The target is the sulfur carrier protein ThiS from Bacillales.

Target sequence: MNLLINGETYHLDVTTLKEVVTYFGLQEGLVVTEIDGKIIDRSKWLNTKVEDGMTIELVHFVGGG

Starting minibinder, 86 residues: MSLLEIVKEEKREITEEFERASSADEMRALALEMAGLYVYAEQGGVPVYPAPGSSFSGVDSKEKLKNLFEQLSSMVDELIKELENQ

Backbone model:
Amino acid sequence: MNLLINGETYHLDVTTLKEVVTYFGLQEGLVVTEIDGKIIDRSKWLNTKVEDGMTIELVHFVGGG
Amino acid sequence: MSLLEIVKEEKREITEEFERASSADEMRALALEMAGLYVYAEQGGVPVYPAPGSSFSGVDSKEKLKNLFEQLSSMVDELIKELENQ
Repeated sequence: MNLLINGETYHLDVTTLKEVVTYFGLQEGLVVTEIDGKIIDRSKWLNTKVEDGMTIELVHFVGGG
Repeated sequence: MSLLEIVKEEKREITEEFERASSADEMRALALEMAGLYVYAEQGGVPVYPAPGSSFSGVDSKEKLKNLFEQLSSMVDELIKELENQ
């Protein structure tokens, strides 16, 4: 499916928001996600289905040390 | 200053700045700061900053940014309540 993630198009074979985060190899505790104006809590990622053409913001934080 | 005191003070400051913000760019930067505060608090006080290219750039109206900020603020409030119960 095609997803617009942080303004860029990705063609991914995924079903859930958790799988999207995993695709990028990000540390989940350092990621905040948003779909259509709604923050999706980490506890809901596994049960949040993504659909073709969705726009997703993945805000990733890095530690200072 | 305790983690709880730091988070409460930072939340107050960010919220006051958001109430005074007049442009979408200002609102977006403050939402990012609140998201950073959320991660900082949830990680037990680990300093963090947004990775390059990580922003709410796709959130493109003041109305959406206000809603986003309110959601982030509520998430920080929940962490504050958890810290108060430790």

Nothing here was measured: every structure and every effect on binding is a computed prediction.

## Positions 35, 42 and 71

The first variant changed the binder's alanine 35 to glutamate, glutamate 42 to proline and glutamine 71 to leucine, and predicted affinity fell sharply from the baseline, the best design so far. Originally, Ala35 rested against the target's Phe61, Glu42 formed a salt bridge with its Arg42, and Gln71 hydrogen-bonded to its backbone at Gly37 and Ile39.

The variant could not be placed reliably on the target. A proline within a helix and a charge beside an aromatic ring were both plausible culprits, but neither was tested alone.

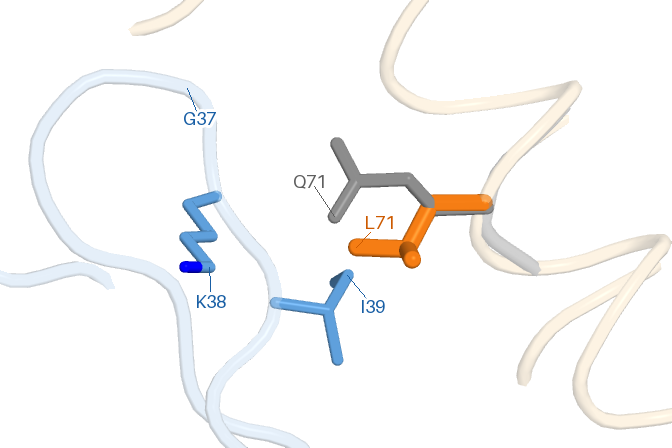
Glutamine 71 to leucine, overlaid on the earlier pose, with the old side chain gray, the new one orange, and target Gly37, Lys38 and Ile39 blue. The close-ups each come from a single predicted structure, whose polar contacts are dashed; only those that persist from model to model count as bonds in the text.

## Position 32

Changing leucine 32 to phenylalanine weakened modelled binding. From the binder's second helix, the ring kept leucine's contact with the target's Phe61 and also reached its Val59. However, binder residues Val48, Pro50 and Ser54 each lost a contact, suggesting that the extra bulk disturbed the surrounding fit.

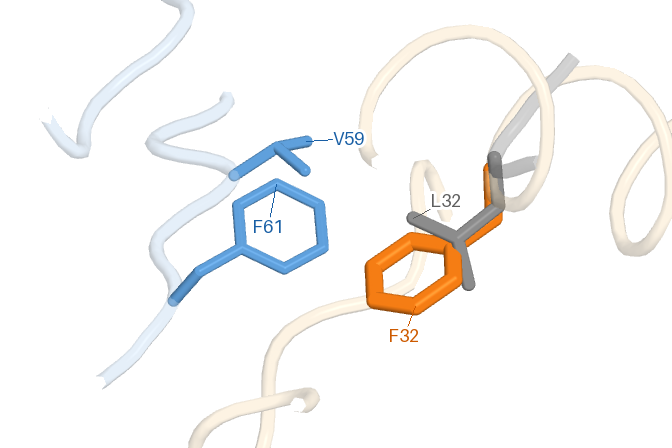
Leucine 32 to phenylalanine, with target Val59 and Phe61.

## Position 72

Leucine 72 to asparagine was predicted to be unfavorable. Leucine, in the third helix, had packed against the target's Ile39, whereas asparagine only grazed that residue and Val32. A polar amide was probably a poor partner for these hydrophobic side chains.

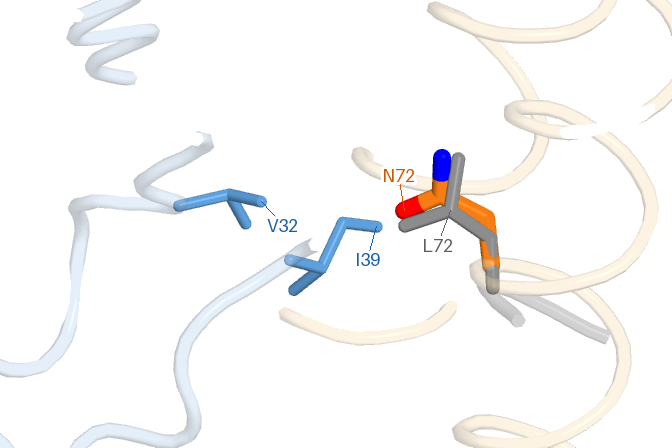
Leucine 72 to asparagine, near target Val32 and Ile39.

## Position 49

My read on tyrosine 49 to glutamate: probably no real difference in predicted affinity. This strand residue kept its backbone hydrogen bond to the target's Val62, while its packing shifted from Val62 to Gly64. The backbone pairing seemed to matter more than the ring, and the baseline kept its tyrosine.

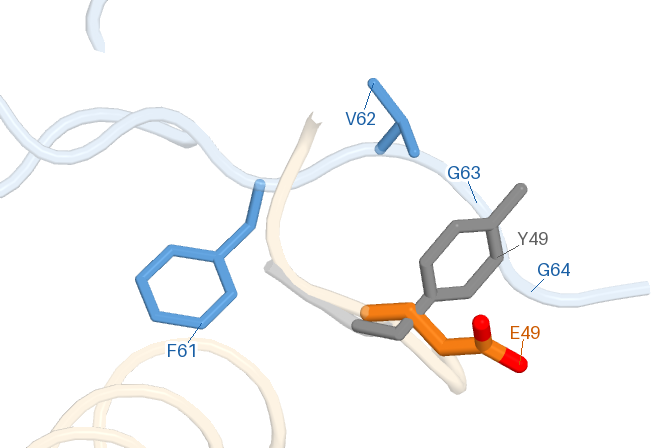
Tyrosine 49 to glutamate, alongside target Phe61 through Gly64.

## Position 39

For the valine 39 to alanine variant, computed affinity dropped. Valine had reached from the second helix to both Leu30 and Phe61 on the target, but alanine reached only Phe61. A new hydrogen bond from binder Gln43 to target Gln27 apparently did not make up for the lost hydrophobic packing.

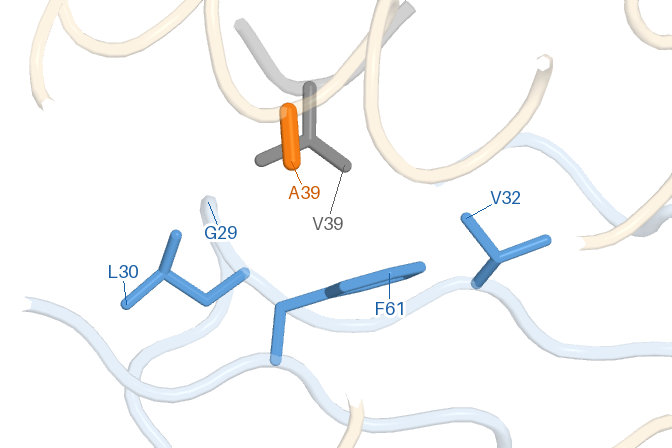
Valine 39 to alanine, with target Leu30, Val32 and Phe61.

## Position 58

Changing glycine 58 to phenylalanine left predicted binding about level. This loop residue retained its backbone hydrogen bond to the target's Glu57 and now lay against Asn6, Gly7 and Glu57. Binder neighbors Phe56 and Val59 gained contacts too, although Ser54 lost its packing against target His60. The added contact brought no clear benefit, and the substitution was not kept.

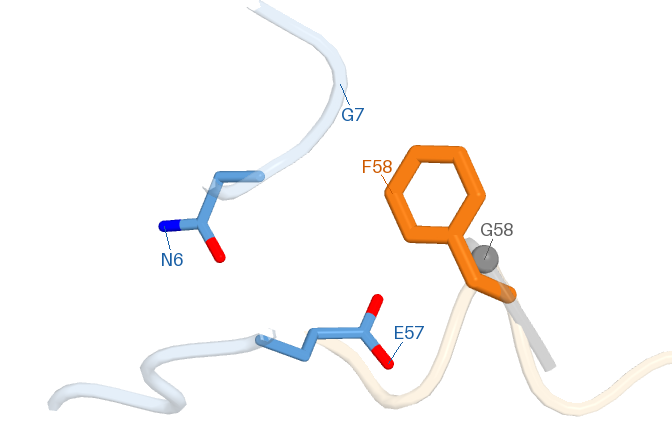
Glycine 58 to phenylalanine, near target Asn6, Gly7 and Glu57.

## Position 49 again

Tyrosine 49 to leucine had essentially no modelled effect, so the baseline stood. Like glutamate, leucine preserved the backbone bond to the target's Val62 and moved its packing to Gly64. Aromatic, acidic and aliphatic side chains all fared similarly, as would be expected if the main chain did the work.

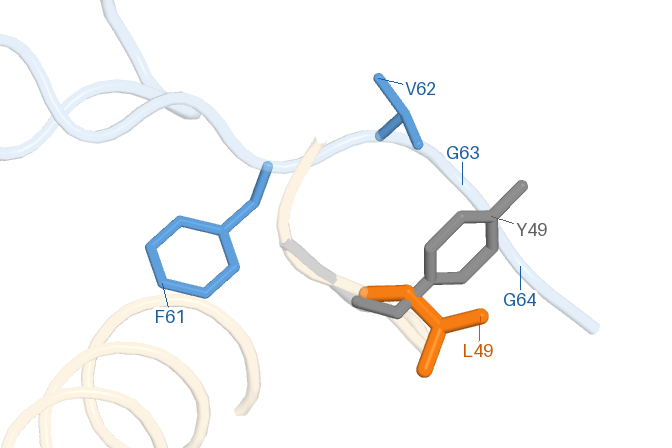
Tyrosine 49 to leucine, alongside target Phe61 through Gly64.

## Position 56

I read phenylalanine 56 to threonine as a loss in predicted affinity. The ring had leaned on the target's Val59, while the smaller, more polar threonine merely brushed its Glu57. Binder Gly58 also lost its backbone hydrogen bond to Glu57, so the ring may have helped hold this loop in place.

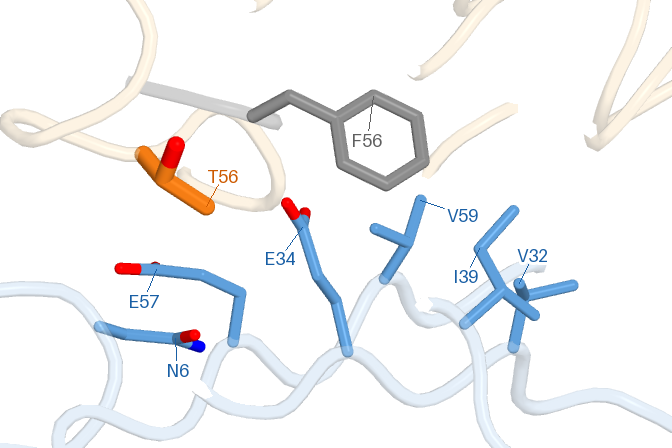
Phenylalanine 56 to threonine, with target residues including Glu57 and Val59.

## Positions 42, 51 and 54

For the variant combining glutamate 42 to lysine, alanine 51 to asparagine and serine 54 to proline, expected affinity fell. The charge reversal removed the salt bridge to the target's Arg42. Proline gave up serine's packing against target Val59 and His60, along with its hydrogen bond to the His60 backbone.

Asn51 kept alanine's backbone bond to target His60, added another hydrogen bond to it and reached Val62. The losses probably outweighed these gains, though the individual effects could not be separated.

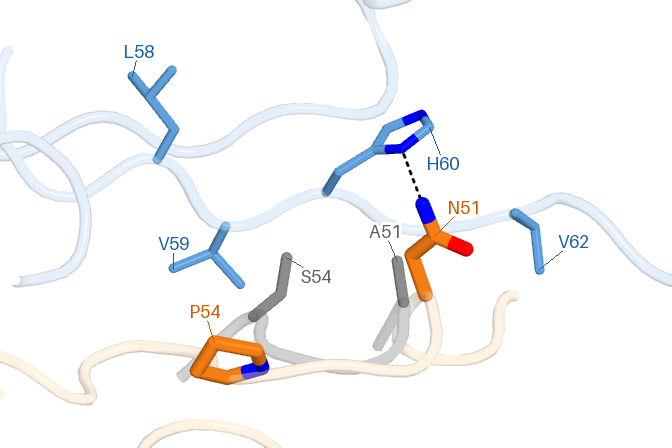
Alanine 51 to asparagine and serine 54 to proline, with target Leu58, Val59, His60 and Val62.

## Position 36

Changing glycine 36 to arginine improved predicted binding, and this variant became the baseline. Glycine, in the second helix, had hardly reached the target's Phe61, whereas arginine settled against it. Arginine's long chain and flat, charged tip can both suit an aromatic ring, and replacing glycine may also have steadied the helix.

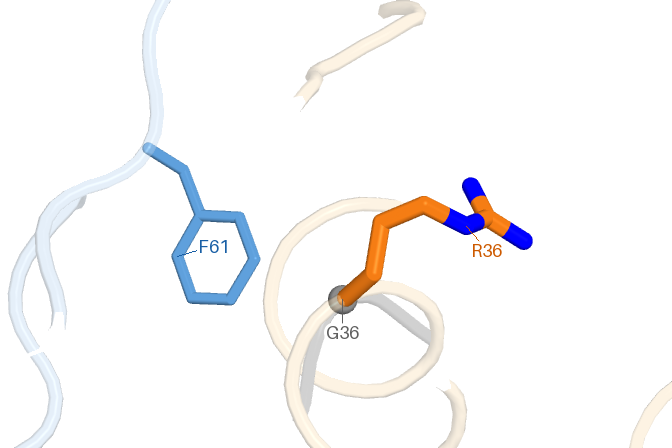
Glycine 36 to arginine, beside target Phe61.

## Position 58 again

Glycine 58 to aspartate was computed to be favorable and was carried forward with Arg36. Aspartate packed against the target's Glu57, but the backbone hydrogen bond disappeared, as did packing between binder Ser54 and target His60. It also put a negative charge near the target's Glu34 and Glu57, which would normally repel it. The contacts did not explain this gain.

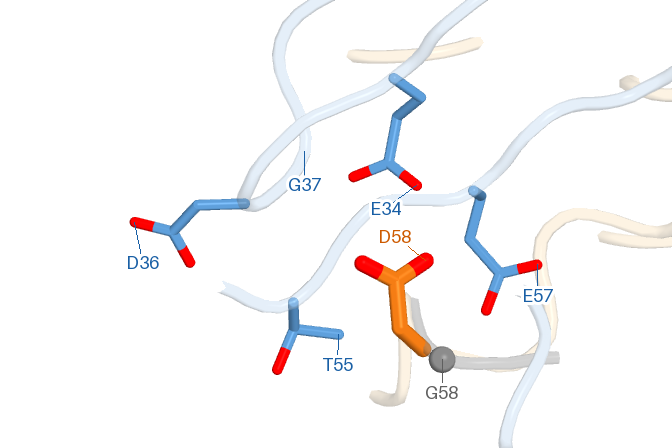
Glycine 58 to aspartate, with target residues including Glu34, Thr55 and Glu57.

## Position 55

My read on serine 55 to lysine: a loss in modelled affinity. Neither side chain made more than glancing contact with the target's Glu57 and Val59, but the loop's other contacts shifted. Binder Phe56 reached target Val32, binder Ser57 hydrogen-bonded to target Glu34, and Asp58 lost both its packing and its closeness to the target's acids. The cost may have been indirect, though these mixed changes gave no clear cause.

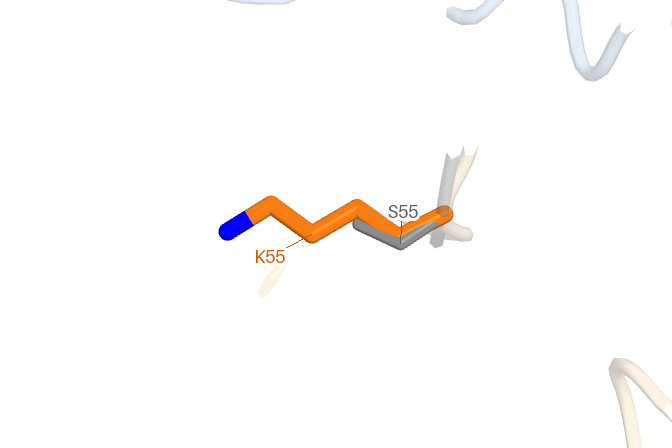
Serine 55 to lysine, with no target residue near enough to be drawn.

## Position 50

For the proline 50 to tyrosine variant, predicted affinity fell steeply. Both residues met the target's Phe61 from the binder's strand. With tyrosine present, however, binder Leu32 shifted from target Phe61 to Val59, and binder Val48 lost contact with target Val62. The large ring probably crowded a space that compact proline fitted well.

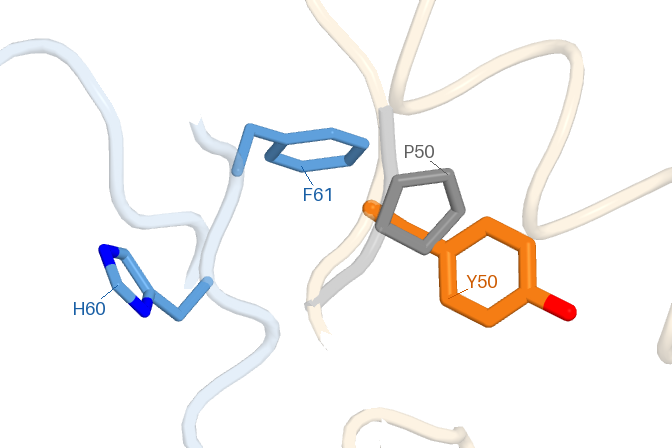
Proline 50 to tyrosine, beside target His60 and Phe61.

## Position 56 again

Changing phenylalanine 56 to valine weakened computed binding. In this baseline, the ring touched the target's Glu34, Ile39 and Val59, while valine only skimmed Glu34 and Val59. Binder Ser54 and Asp58 lost packing too, although Tyr38 and Leu68 gained some. Together with the threonine result, this suggested that the position needed reach, and that being hydrophobic was not enough.

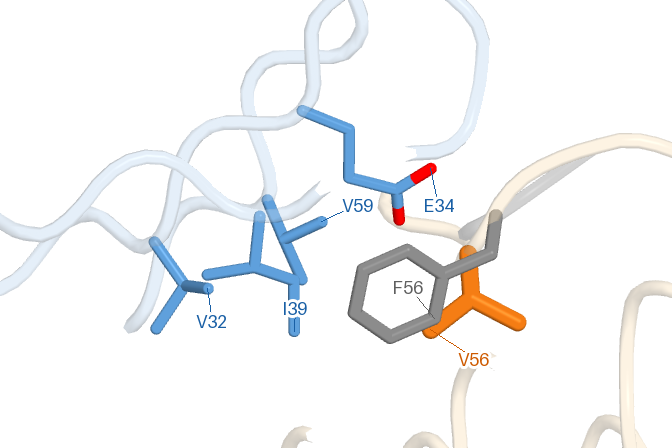
Phenylalanine 56 to valine, with target Val32, Glu34, Ile39 and Val59.

## Position 39 again

Valine 39 to tyrosine was predicted to be strongly unfavorable. Tyrosine kept valine's partners, added the target's Gly29 and Val32, and hydrogen-bonded to its Val31 backbone. Further along the helix, though, Glu42 lost its salt bridge to target Arg42, and Gln43 lost its hydrogen bond to target Gly29. The ring was probably too large to let the helix sit properly.

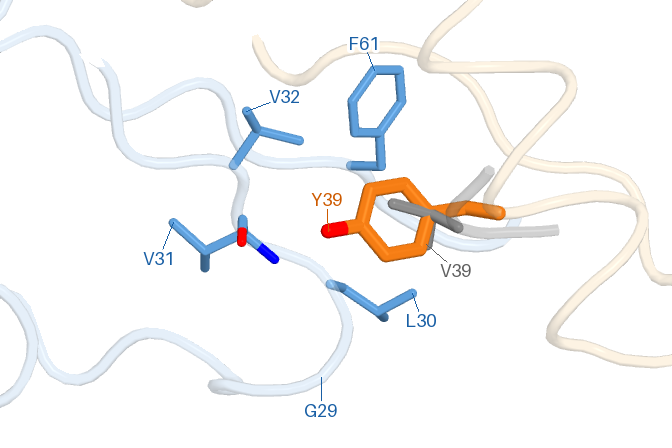
Valine 39 to tyrosine, with target Gly29 through Val32 and Phe61.

## Position 72 again

I read leucine 72 to phenylalanine as a large loss in expected affinity. The ring touched the target's Val32 as well as Ile39, but binder Phe56 lost its contacts with target Glu34 and Ile39. The two binder rings may have competed for the same patch.

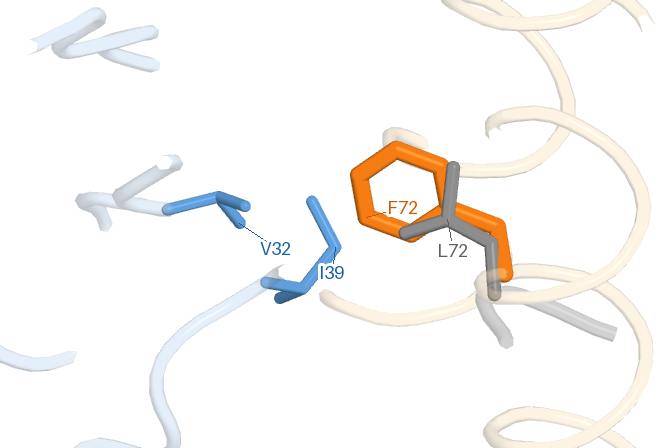
Leucine 72 to phenylalanine, near target Val32 and Ile39.

## Positions 33, 39 and 72

With glutamate 33 to arginine, valine 39 to isoleucine and leucine 72 to alanine, predicted affinity rose, and all three entered the baseline. Position 33 had no consistent target contact before or after. Ile39 on the binder kept the target's Leu30 and Phe61 and added Val32, while Ala72 scarcely reached the target's own Ile39.

Elsewhere, binder Lys64 gained a salt bridge to target Asp36, binder Phe56 exchanged target Ile39 for Val32, and binder Ala35 and Val48 lost contact with Phe61. Slight growth at position 39 may have complemented the room freed at 72, but no single substitution could be credited.

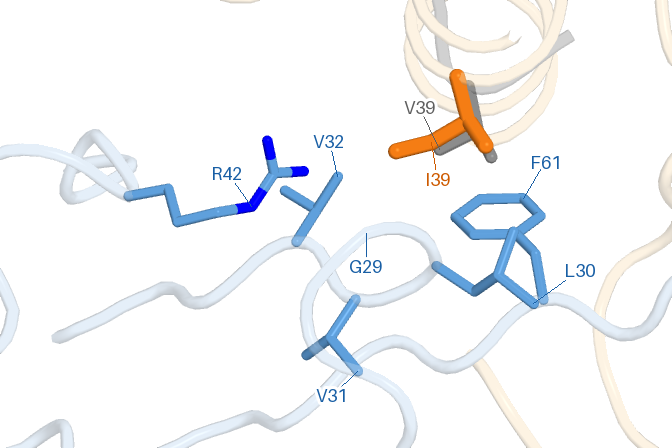
Valine 39 to isoleucine, with target residues including Leu30, Val32 and Phe61.

## Positions 8, 43 and 58

Combining lysine 8 to glutamate, glutamine 43 to asparagine and aspartate 58 to leucine weakened modelled binding. Position 8, in the first helix, made no lasting target contact. The shorter Asn43 kept the hydrogen bond to the target's Gly29 but no longer packed against Leu30.

Leu58 removed the like-charge pairing and restored a backbone bond to target Glu57, while losing contact with Thr55. Binder Gln71 traded its bond to target Gly37 for packing against Ile39. Which substitution caused the decline remained unresolved.

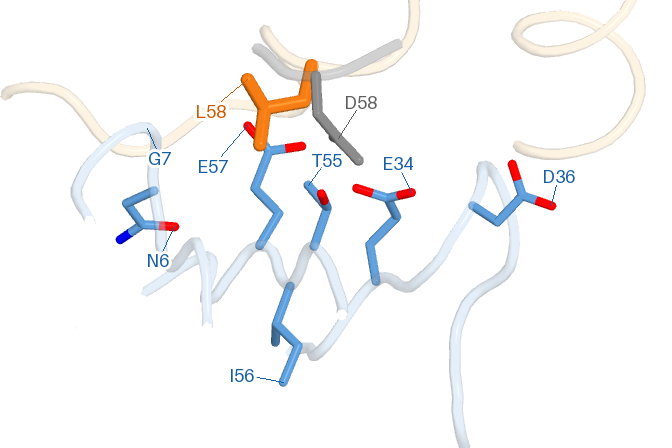
Aspartate 58 to leucine, with target residues including Glu34, Thr55 and Glu57.

## Position 48

Valine 48 to methionine was computed to be highly unfavorable. Valine had rested against the target's Val62, whereas methionine left it for Leu30, Phe61 and Gly63. Binder Ala35 and Ser57 also gained contacts, so the contacts alone did not account for such a drop. Branched valine favors strands, and flexible methionine may have supported this one less well.

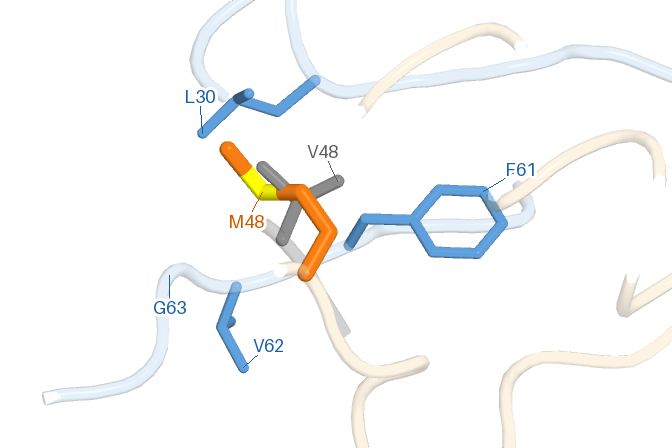
Valine 48 to methionine, with target Leu30, Phe61, Val62 and Gly63.

## The final design

The best design carried five substitutions: glutamate 33 to arginine, glycine 36 to arginine, valine 39 to isoleucine, glycine 58 to aspartate and leucine 72 to alanine. Its predicted binding was far better than the starting design's, and its interface was modelled with confidence.

Final sequence: MSLLEIVKEEKREITEEFERASSADEMRALALRMARLYIYAEQGGVPVYPAPGSSFSDVDSKEKLKNLFEQASSMVDELIKELENQ

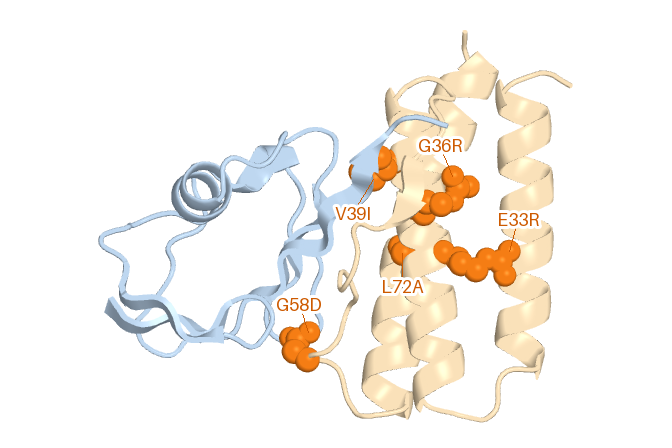
The final complex, with the target pale blue, the binder pale orange and the substituted side chains as orange spheres.

## What ThiS wants from a binder

The predictions favored a snug fit around the target's Phe61, supplied by the binder's Leu32, Arg36, Ile39 and Pro50. Beside it, binder Pro47, Tyr49 and Ala51 made backbone hydrogen bonds to target Gly64, Val62 and His60. Position 49 tolerated quite different side chains, while position 48 strongly preferred valine to methionine.

In the binder's loop, the models favored a large aromatic at 56, serine over lysine at 55 and, for unclear reasons, aspartate at 58. Binder Leu68 and Met75 gave the target's Ile39 a hydrophobic cover. The best design also had salt bridges from Glu42 and Lys64 to target Arg42 and Asp36, and hydrogen bonds from Gln43, Ser54 and Gln71 to the target's backbone, although none of these binder residues was changed alone.

The predictions argued against aromatic rings at binder positions 32, 39, 50 and 72, smaller side chains at 39 and 56, and polar asparagine at 72, where alanine was accepted in combination. Around Phe61, they favored filling the available space with arginine at 36 and a medium, branched hydrophobic residue at 39.